The target is a RelE/ParE family toxin of a type II toxin-antitoxin system from a Candidatus Woesearchaeota archaeon. The binder is a 117-residue nanobody.

Target sequence: MYAVFRTEKFDKELIKQFSKEEQRRVENFEKKQLAENPHVGDPLGHMFFREKKVGGKRVYFLIYDDVRAVLMVAVSDKKAQQETIDEIKGRLEDYHEIVKESIKQHGEYGHP

Starting nanobody: QVQLQESGGGLVQAGGSLRLSCAASGSIFSFYYLGWYRQAPGKQRELVAVIVANRIKYADSVKGRFTISRDNAKNTVYLQMDSLRPEDTAVYYCNARSPLSGFGDYWGQGTQVTVSS

This is the structural model for those sequences.
């Protein structure tokens, strides 16, 4: 099983940009697909960096096999796709480090 | 768990300067939402300065006088306070917040800054 995390930005933008039905589809995708096998969706230049289309919009996620985690990092419409991809690519190592450390802190000491 | 320790507070004359430090345990300090807040007696805690994803925001009352910065190698955030005024008198708190949803805030114990006329 993979642990599925979200950034706060992802959460806020999902609520702002996605309908309730679309939000439920994303939740089901996280729980039923990503948690079990996250190697789905369309690769974006790296096999660990993927997108999934939902209702003409896109969700972006990063797969970390080393710590068995997925990070939901951003959403966009079609027009903002390339800008969003470029922004994520500029922060790939940052995202990986925060996920690894967050798992280490919570996995070693239990929940906060 | 992240633990925060403030230092550098004290008594200073109006027009003077202080540098507050906040040291954190943990190696991920560089990615946290980092901030300084303050609380004067009988008032609500208020934002002073924050660093969010390499963006910095200041409260209007301190703009141009205070500078927030960070040293990721030392896991430390600083607040340089110049041109201090009596109304800056407060307990100053360091705050670190994970950018990941579902993780809570971490707060220091606070350090007293007193600005005399």
């Amino acid at each position: 099983m993979y642990a599925v995390f979200r950034t706060e930005k992802f959460d806020k933008e999902l609520i702002k940009q996605f309908s309730k039905e679309e939000q439920r589809r994303v939740e089901n995708f996280e729980k039923k697909q990503l948690a079990e096998n996250p190697h789905v969706g369309d690769p974006l230049g790296h096999m660990f960096f993927r997108e999934k289309k939902v209702g003409g919009k896109r969700v972006y996620f990063l797969i970390y096999d080393d710590v068995r985690a997925v990070l939901m990092v951003a959403v966009s419409d079609k027009k903002a796709q390339q800008e969003t991809i470029d922004e994520i690519k500029g922060r790939l190592e940052d995202y990986h480090e925060i996920v690894k450390e967050s798992i280490k802190q919570h996995g070693e000491y239990g929940h906060p | 768990q992240v633990q925060l320790q403030e230092s550098g507070g004290g008594l200073v004359q109006a027009g003077g300067s202080l540098r507050l430090s906040c040291a954190a345990s943990g190696s991920i300090f560089s990615f946290y939402y980092l901030g300084w807040y303050r609380q004067a007696p009988g008032k609500q805690r208020e934002l002073v300065a924050v660093i969010v994803a390499n963006r910095i925001k200041y409260a209007d009352s301190v703009k141009g006088r205070f500078t927030i910065s960070r040293d990721n190698a030392k896991n430390t955030v600083y607040l340089q306070m110049d041109s201090l005024r009596p109304e800056d008198t407060a307990v100053y708190y360091c705050n670190a917040r994970s950018p990941l949803s579902g993780f809570g805030d971490y707060w220091g114990q606070g350090t007293q800054v007193t600005v005399s006329s």

The site includes a helical stretch of the target from R91 to Q105, strand residues F5, R6 and L71, and nearby T7, E8, D11, K12, H106 and Y109. Numbering runs sequentially along each chain, with no antibody scheme.

Every structure here is modelled, and every verdict on binding comes from a predicted interface score rather than a measurement. Each mutant changes the nanobody and is compared with the parent sequence, meaning the best design so far.

## Positions 31, 97 and 103

What happens with F31M+R97Y+F103W? The mutant is expected to hurt binding badly. In the parent sequence, F31 of CDR1 lies against target D94 and I98. In CDR3, R97 forms a salt bridge with target E8, and F103 rests on target F5, S102 and H106. The mutant cannot be placed reliably on the target, so no single change can be blamed, and the starting sequence stays.

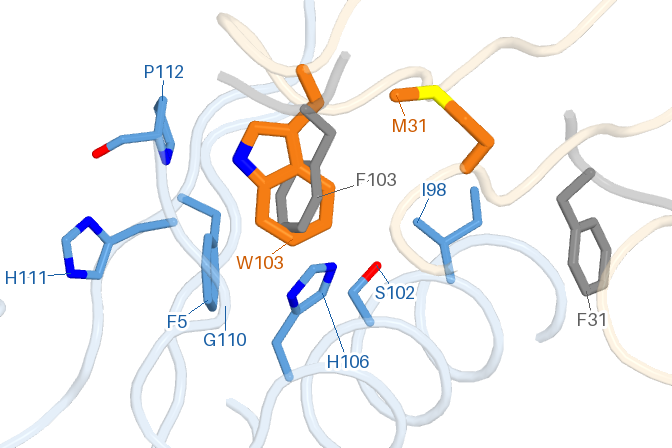
F103W and F31M are shown with target F5, I98, S102 and H106, with old side chains in gray, new ones in orange and target residues in blue. In every panel, a dashed line is a polar contact in that particular model; some don't hold up in repeat predictions, and the text doesn't count them.

## Positions 53 and 101

Does A53I+S101A make a difference? By the score it is about level, and the parent sequence stands. Position 53 in CDR2 makes no lasting contact as either residue. In CDR3, losing the serine hydroxyl removes hydrogen bonds to target D11 and to the backbone of T7 and E8. Alanine keeps the backbone hydrogen bond with target R6 and touches R6 and E8, which suggests the hydroxyl is dispensable.

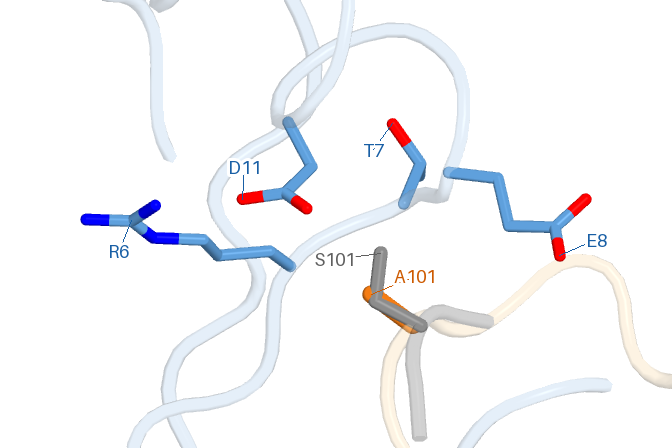
S101A is shown beside target R6, T7, E8 and D11.

## Positions 29, 32 and 54

How does F29L+Y32E+N54S compare? It is superior by the score and becomes the parent sequence. In CDR1, F29 has no steady contact, whereas L29 meets target E97 and E101. Position 32 trades packing on target I98 for a salt bridge with R91, while position 54 in CDR2 remains uninvolved. The nanobody also shifts, bringing its S30 against target E101 and S102. The new charge pair plausibly contributes, but the three changes share the credit.

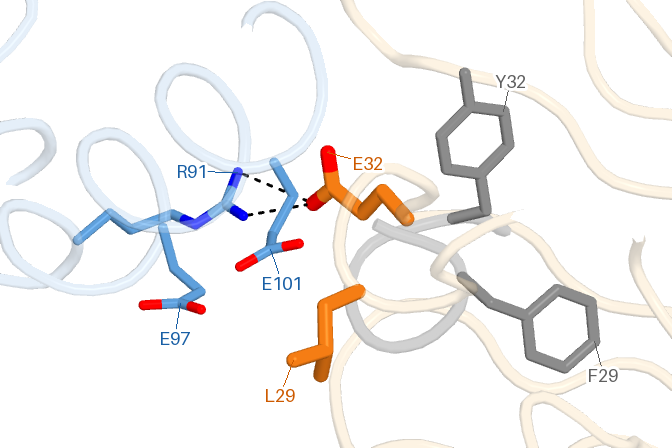
F29L and Y32E appear with target R91, E97 and E101, the old binder laid onto the new pose.

## Positions 30 and 103

What does S30V+F103W do? The pair is expected to help, and both changes carry forward. V30 touches target E101 and S102 as serine did, but with more nonpolar surface. Position 103 goes from contacting target F5, S102 and H106 to contacting S102 and Y109. Binder R97 loses both its salt bridge with target E8 and an unfavorable approach to K12. Better burial may explain the gain, though neither change is isolated.

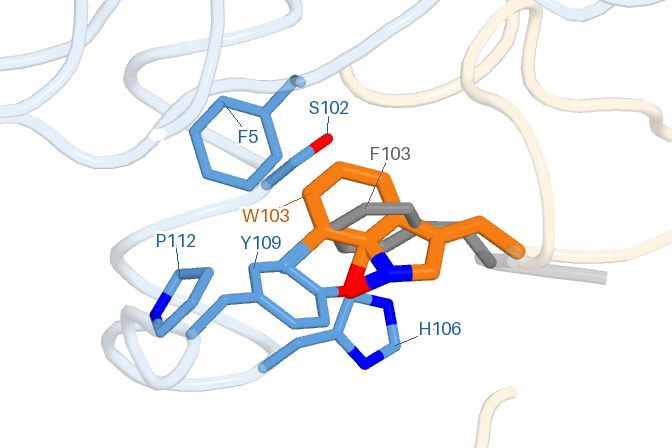
F103W is drawn among target F5, S102, H106, Y109 and P112.

## Position 99

What follows from P99L in CDR3? The mutant is inferior by the score and is set aside. Proline packs against target I98 and shares a backbone hydrogen bond with E8. Leucine keeps both and also reaches target T7 and Y95, so the contacts do not explain the decline.

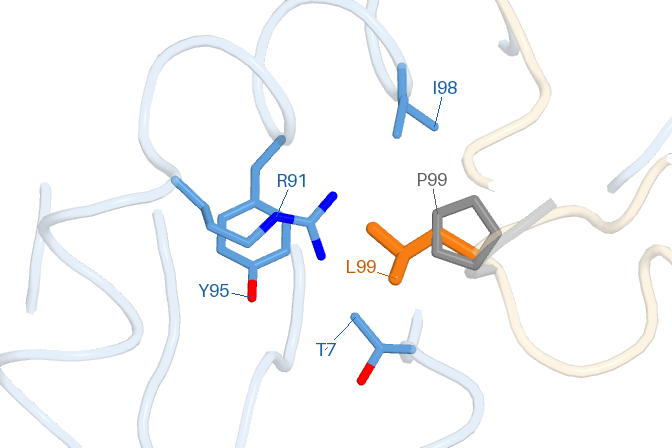
P99L is shown with target T7, R91, Y95 and I98.

## Positions 52, 53 and 101

Where does V52D+A53I+S101A land? Superior by the score, it becomes the parent sequence. V52 in CDR2 has no lasting contact, but D52 gives target R91 a second acidic partner. Position 53 moves from target R91 to D94. A101 gives up the hydrogen bond to target D11 while keeping its hold on R6, and binder P99 now touches target Y95. Since A53I+S101A was neutral earlier, D52 is the likeliest contributor, although that comparison used a different parent.

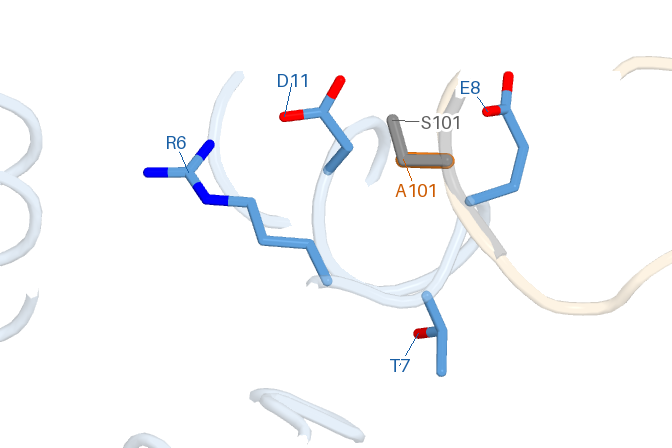
S101A appears next to target R6, T7, E8 and D11.

## Position 99 with tyrosine

What is the effect of P99Y? It is expected to hurt severely and is dropped. Tyrosine keeps proline's contacts with target E8 and I98, loses Y95 and hydrogen-bonds to R91. The pose shifts, binder E32 loses its salt bridge with R91, and binder L29 leaves target E101. The large ring may fit only by displacing useful contacts.

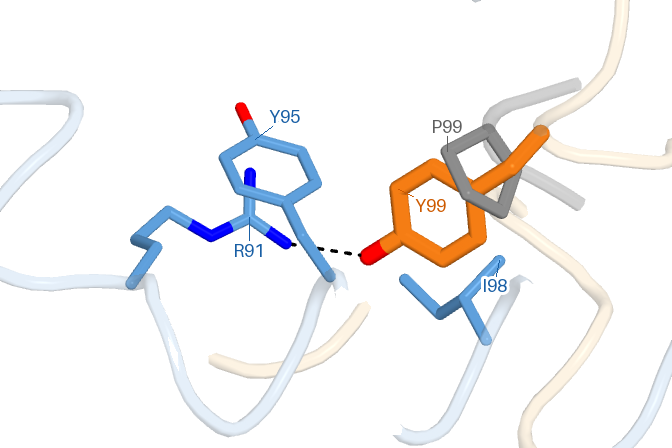
P99Y is drawn with target R91, Y95 and I98.

## Positions 100 and 102

How does CDR3 respond to L100F+G102N? The mutant is far inferior by the score, so the parent sequence stays. L100 only grazes its surroundings, while F100 presses on target F5, L71, V99 and S102. G102 brushes target E8, but N102 finds no steady partner. Binder P99 loses target Y95, and binder W103 loses target S102. Either the added bulk or the loss of glycine's flexibility could unsettle the loop.

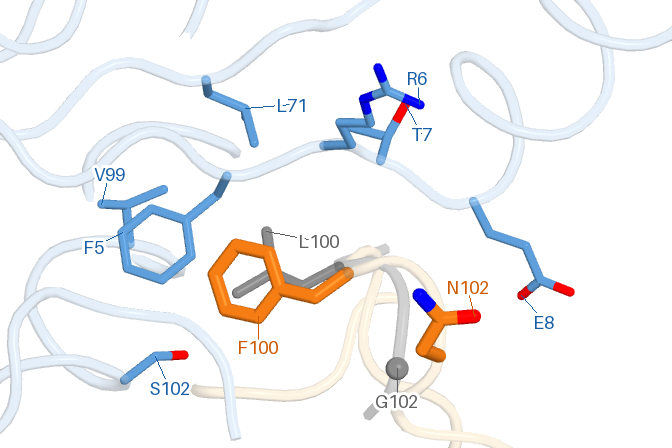
L100F and G102N are shown with target F5, R6, E8, L71, V99 and S102.

## Position 32

Does the shorter acid in E32D matter? It is expected to hurt, and glutamate is retained. D32 still pairs with target R91, but binder D52 loses its own bridge to that arginine and binder P99 loses target Y95. Glutamate's extra methylene may provide the spacing that lets both acids engage R91.

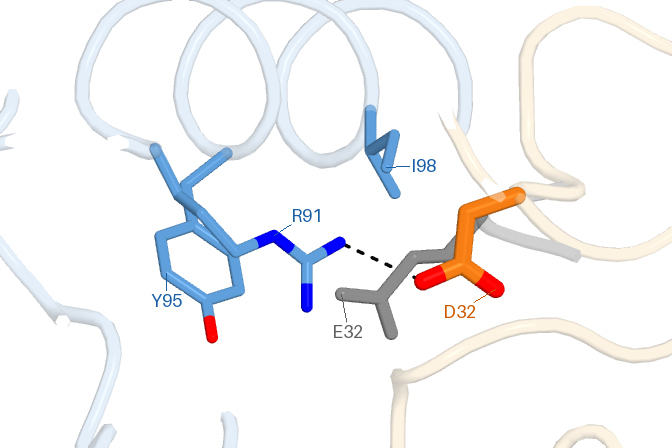
E32D appears beside target R91, Y95 and I98.

## Position 103

What comes of W103N? By the score it is far inferior, and tryptophan stays. W103 lies against target S102, whereas asparagine makes no lasting contact. This lone change suggests that a small polar side chain cannot replace the broad ring.

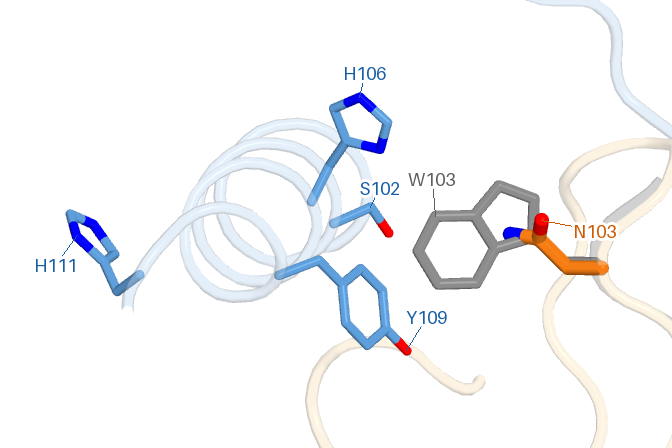
W103N is drawn with target S102, H106, Y109 and H111.

## Positions 26, 27 and 100

How does G26A+S27R+L100R fare? It is expected to hurt greatly and is discarded. In the parent's CDR1, G26 skims target Y109, and S27 hydrogen-bonds to target E101 and touches Q105. L100 sits lightly near target L71 and V99. The mutant yields no dependable pose. Placing a charge among those nonpolar residues could be costly, but the other changes may also be responsible.

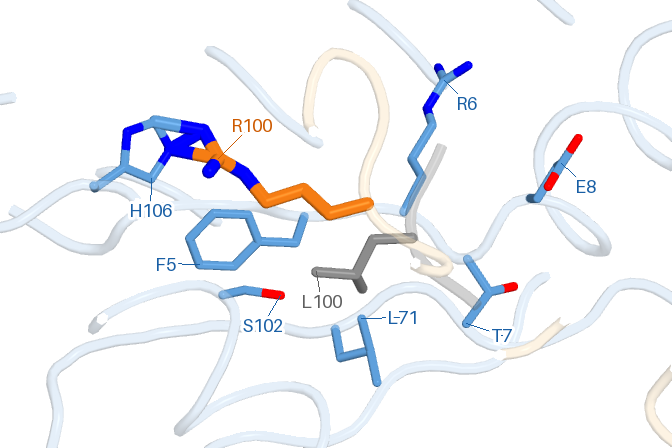
L100R is shown among target F5, R6, T7, E8, L71, S102 and H106.

## Positions 52, 101 and 103

What about D52R+A101L+W103Y? This mutant is much inferior by the score and is not kept. R52 replaces the salt bridge to target R91 with two positive charges close together. L101 keeps alanine's contacts with target R6 and adds E8 and D11, while Y103 touches target S102 as tryptophan does. Repulsion is the most obvious suspect, though it is not tested alone.

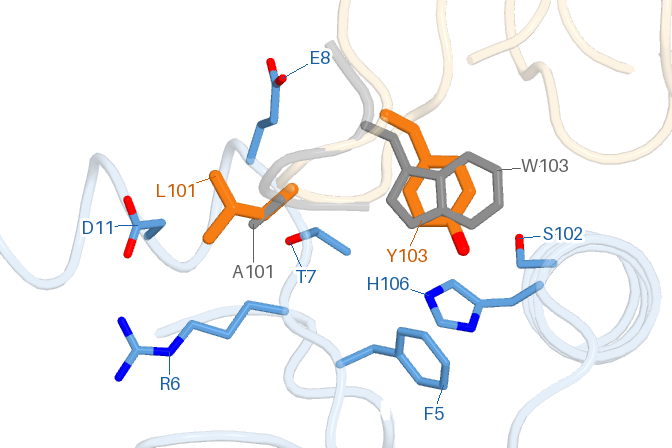
A101L and W103Y appear with target F5, R6, E8, D11, S102 and H106.

## Position 27

What does S27F bring? On its own it is expected to hurt heavily, so serine remains. S27 hydrogen-bonds to target E101 and nestles against E101 and Q105. With phenylalanine, no reliable complex emerges. The ring cannot make that hydrogen bond and is probably too bulky for this polar spot.

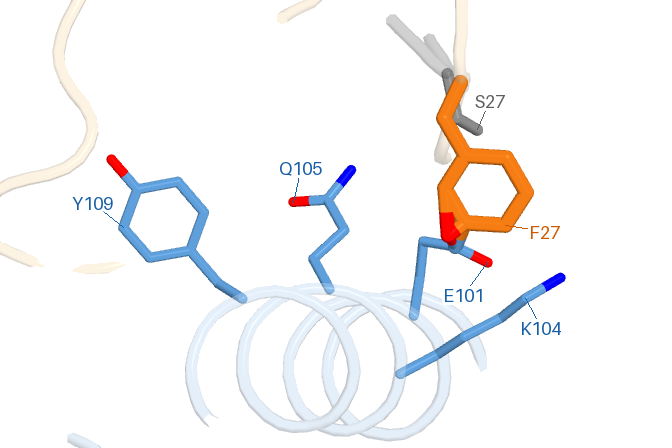
S27F is drawn near target E101, K104, Q105 and Y109.

## Positions 26, 32 and 53

How does G26A+E32L+I53D rank? It falls far below the parent sequence by the score and is dropped. Position 26 swaps a faint touch on target Y109 for one on Q105. L32 packs against target D94 and I98 but gives up the R91 salt bridge. D53 still meets target D94, now acid against acid. Both the lost attraction and the new repulsion probably contribute.

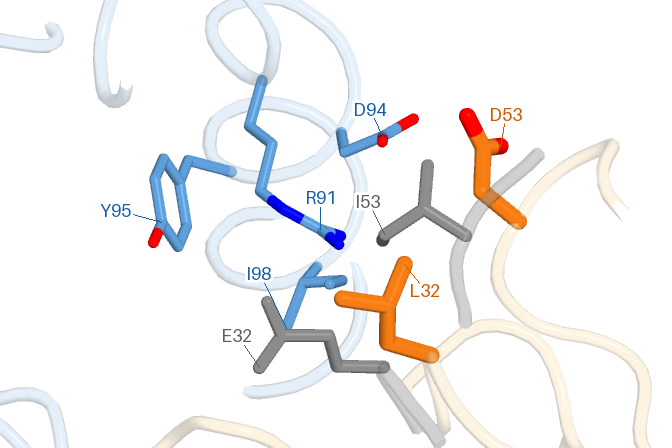
E32L and I53D are shown with target R91, D94, Y95 and I98.

## Position 99 with leucine

What does P99L do in the present parent sequence? This time it is expected to help, and it carries forward. Leucine keeps proline's contacts with target E8, Y95 and I98 and adds T7. Binder I53 now also packs on target Y95 and I98, although binder R97 again nears target K12. Leucine's own contacts match those in the earlier, inferior mutant. The difference may lie in V52D+A53I+S101A, adopted since then, with I53 and L99 now covering one nonpolar patch together.

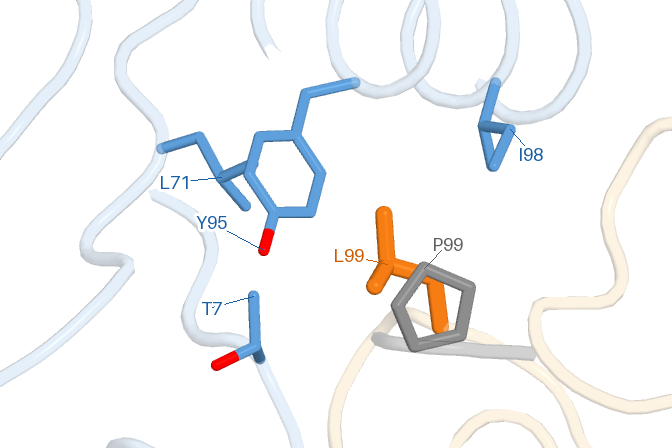
P99L appears with target T7, L71, Y95 and I98.

## Positions 27, 29 and 102

What results from S27N+L29V+G102P? The score rates it far inferior, leaving the parent sequence in place. N27 preserves the hydrogen bond to target E101, and V29 touches E101 as leucine does. P102 loses glycine's backbone hydrogen bond to target E8 and meets P112 instead. Binder A101 stops packing on target R6 and E8, and binder W103 leaves target S102. Proline's rigid backbone may distort CDR3, though the CDR1 changes cannot be cleared.

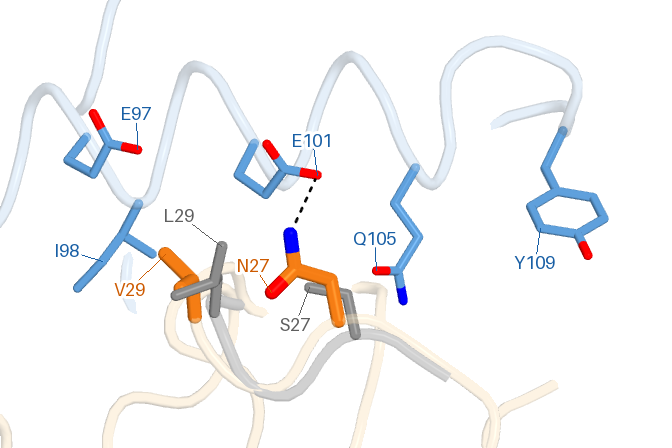
S27N and L29V are drawn with target E97, I98, E101, Q105 and Y109.

## Position 30

How does V30P turn out? It is expected to hurt sharply, and valine stays. V30 contacts target E101, S102 and Q105. Proline keeps the first two and loses Q105, while binder I53 loses target Y95. These losses seem modest for so large a drop, which may instead reflect strain in the CDR1 backbone.

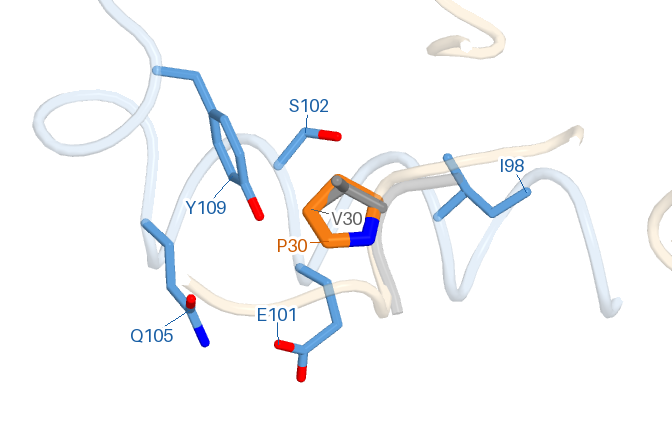
V30P is shown beside target I98, E101, S102, Q105 and Y109.

## The resulting design

The best design carries F29L+S30V+Y32E+V52D+A53I+N54S+P99L+S101A+F103W. It is far superior to the start by the score, and its interface is predicted with confidence.

Final nanobody: QVQLQESGGGLVQAGGSLRLSCAASGSILVFEYLGWYRQAPGKQRELVAVIDISRIKYADSVKGRFTISRDNAKNTVYLQMDSLRPEDTAVYYCNARSLLAGWGDYWGQGTQVTVSS

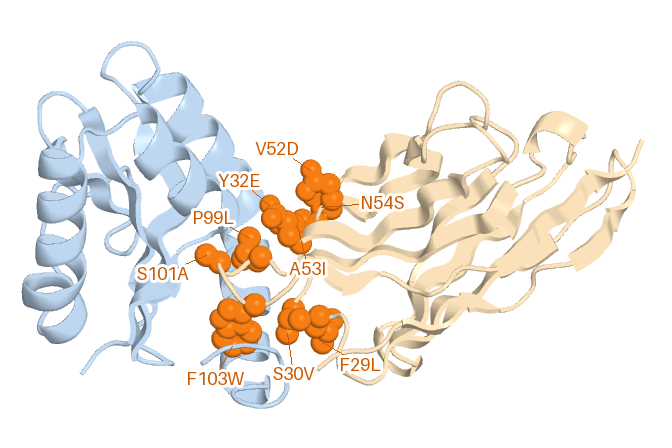
The whole final complex shows the target in pale blue, the binder in pale orange and the side chains that differ from the start as orange spheres.

The predictions favor two acids around target R91, with glutamate at binder position 32 and aspartate at 52. Next to them, target Y95 and I98 suit aliphatic side chains at binder positions 53 and 99, though L99 helps only in the later parent sequence. Along target E101, S102 and Q105, the favored CDR1 has a small hydrogen-bonding serine at 27, followed by L29 and V30.

In CDR3, the modelled interface relies on backbone hydrogen bonds from binder L99 and G102 to target E8, and from binder A101 to target R6. Position 101 appears to need no hydroxyl. Binder L100 lies against target F5, and position 103 favors a large aromatic ring against target F5, S102 and H106.

The predictions argue against a bulky ring at binder position 27 or 99, proline at 30, a shortened acid at 32 and a small polar residue at 103. With less certainty, because these changes come only in combinations, they also discourage a positive charge facing target R91, an acid facing target D94, a larger or charged residue at binder position 100, and replacing the binder's G102.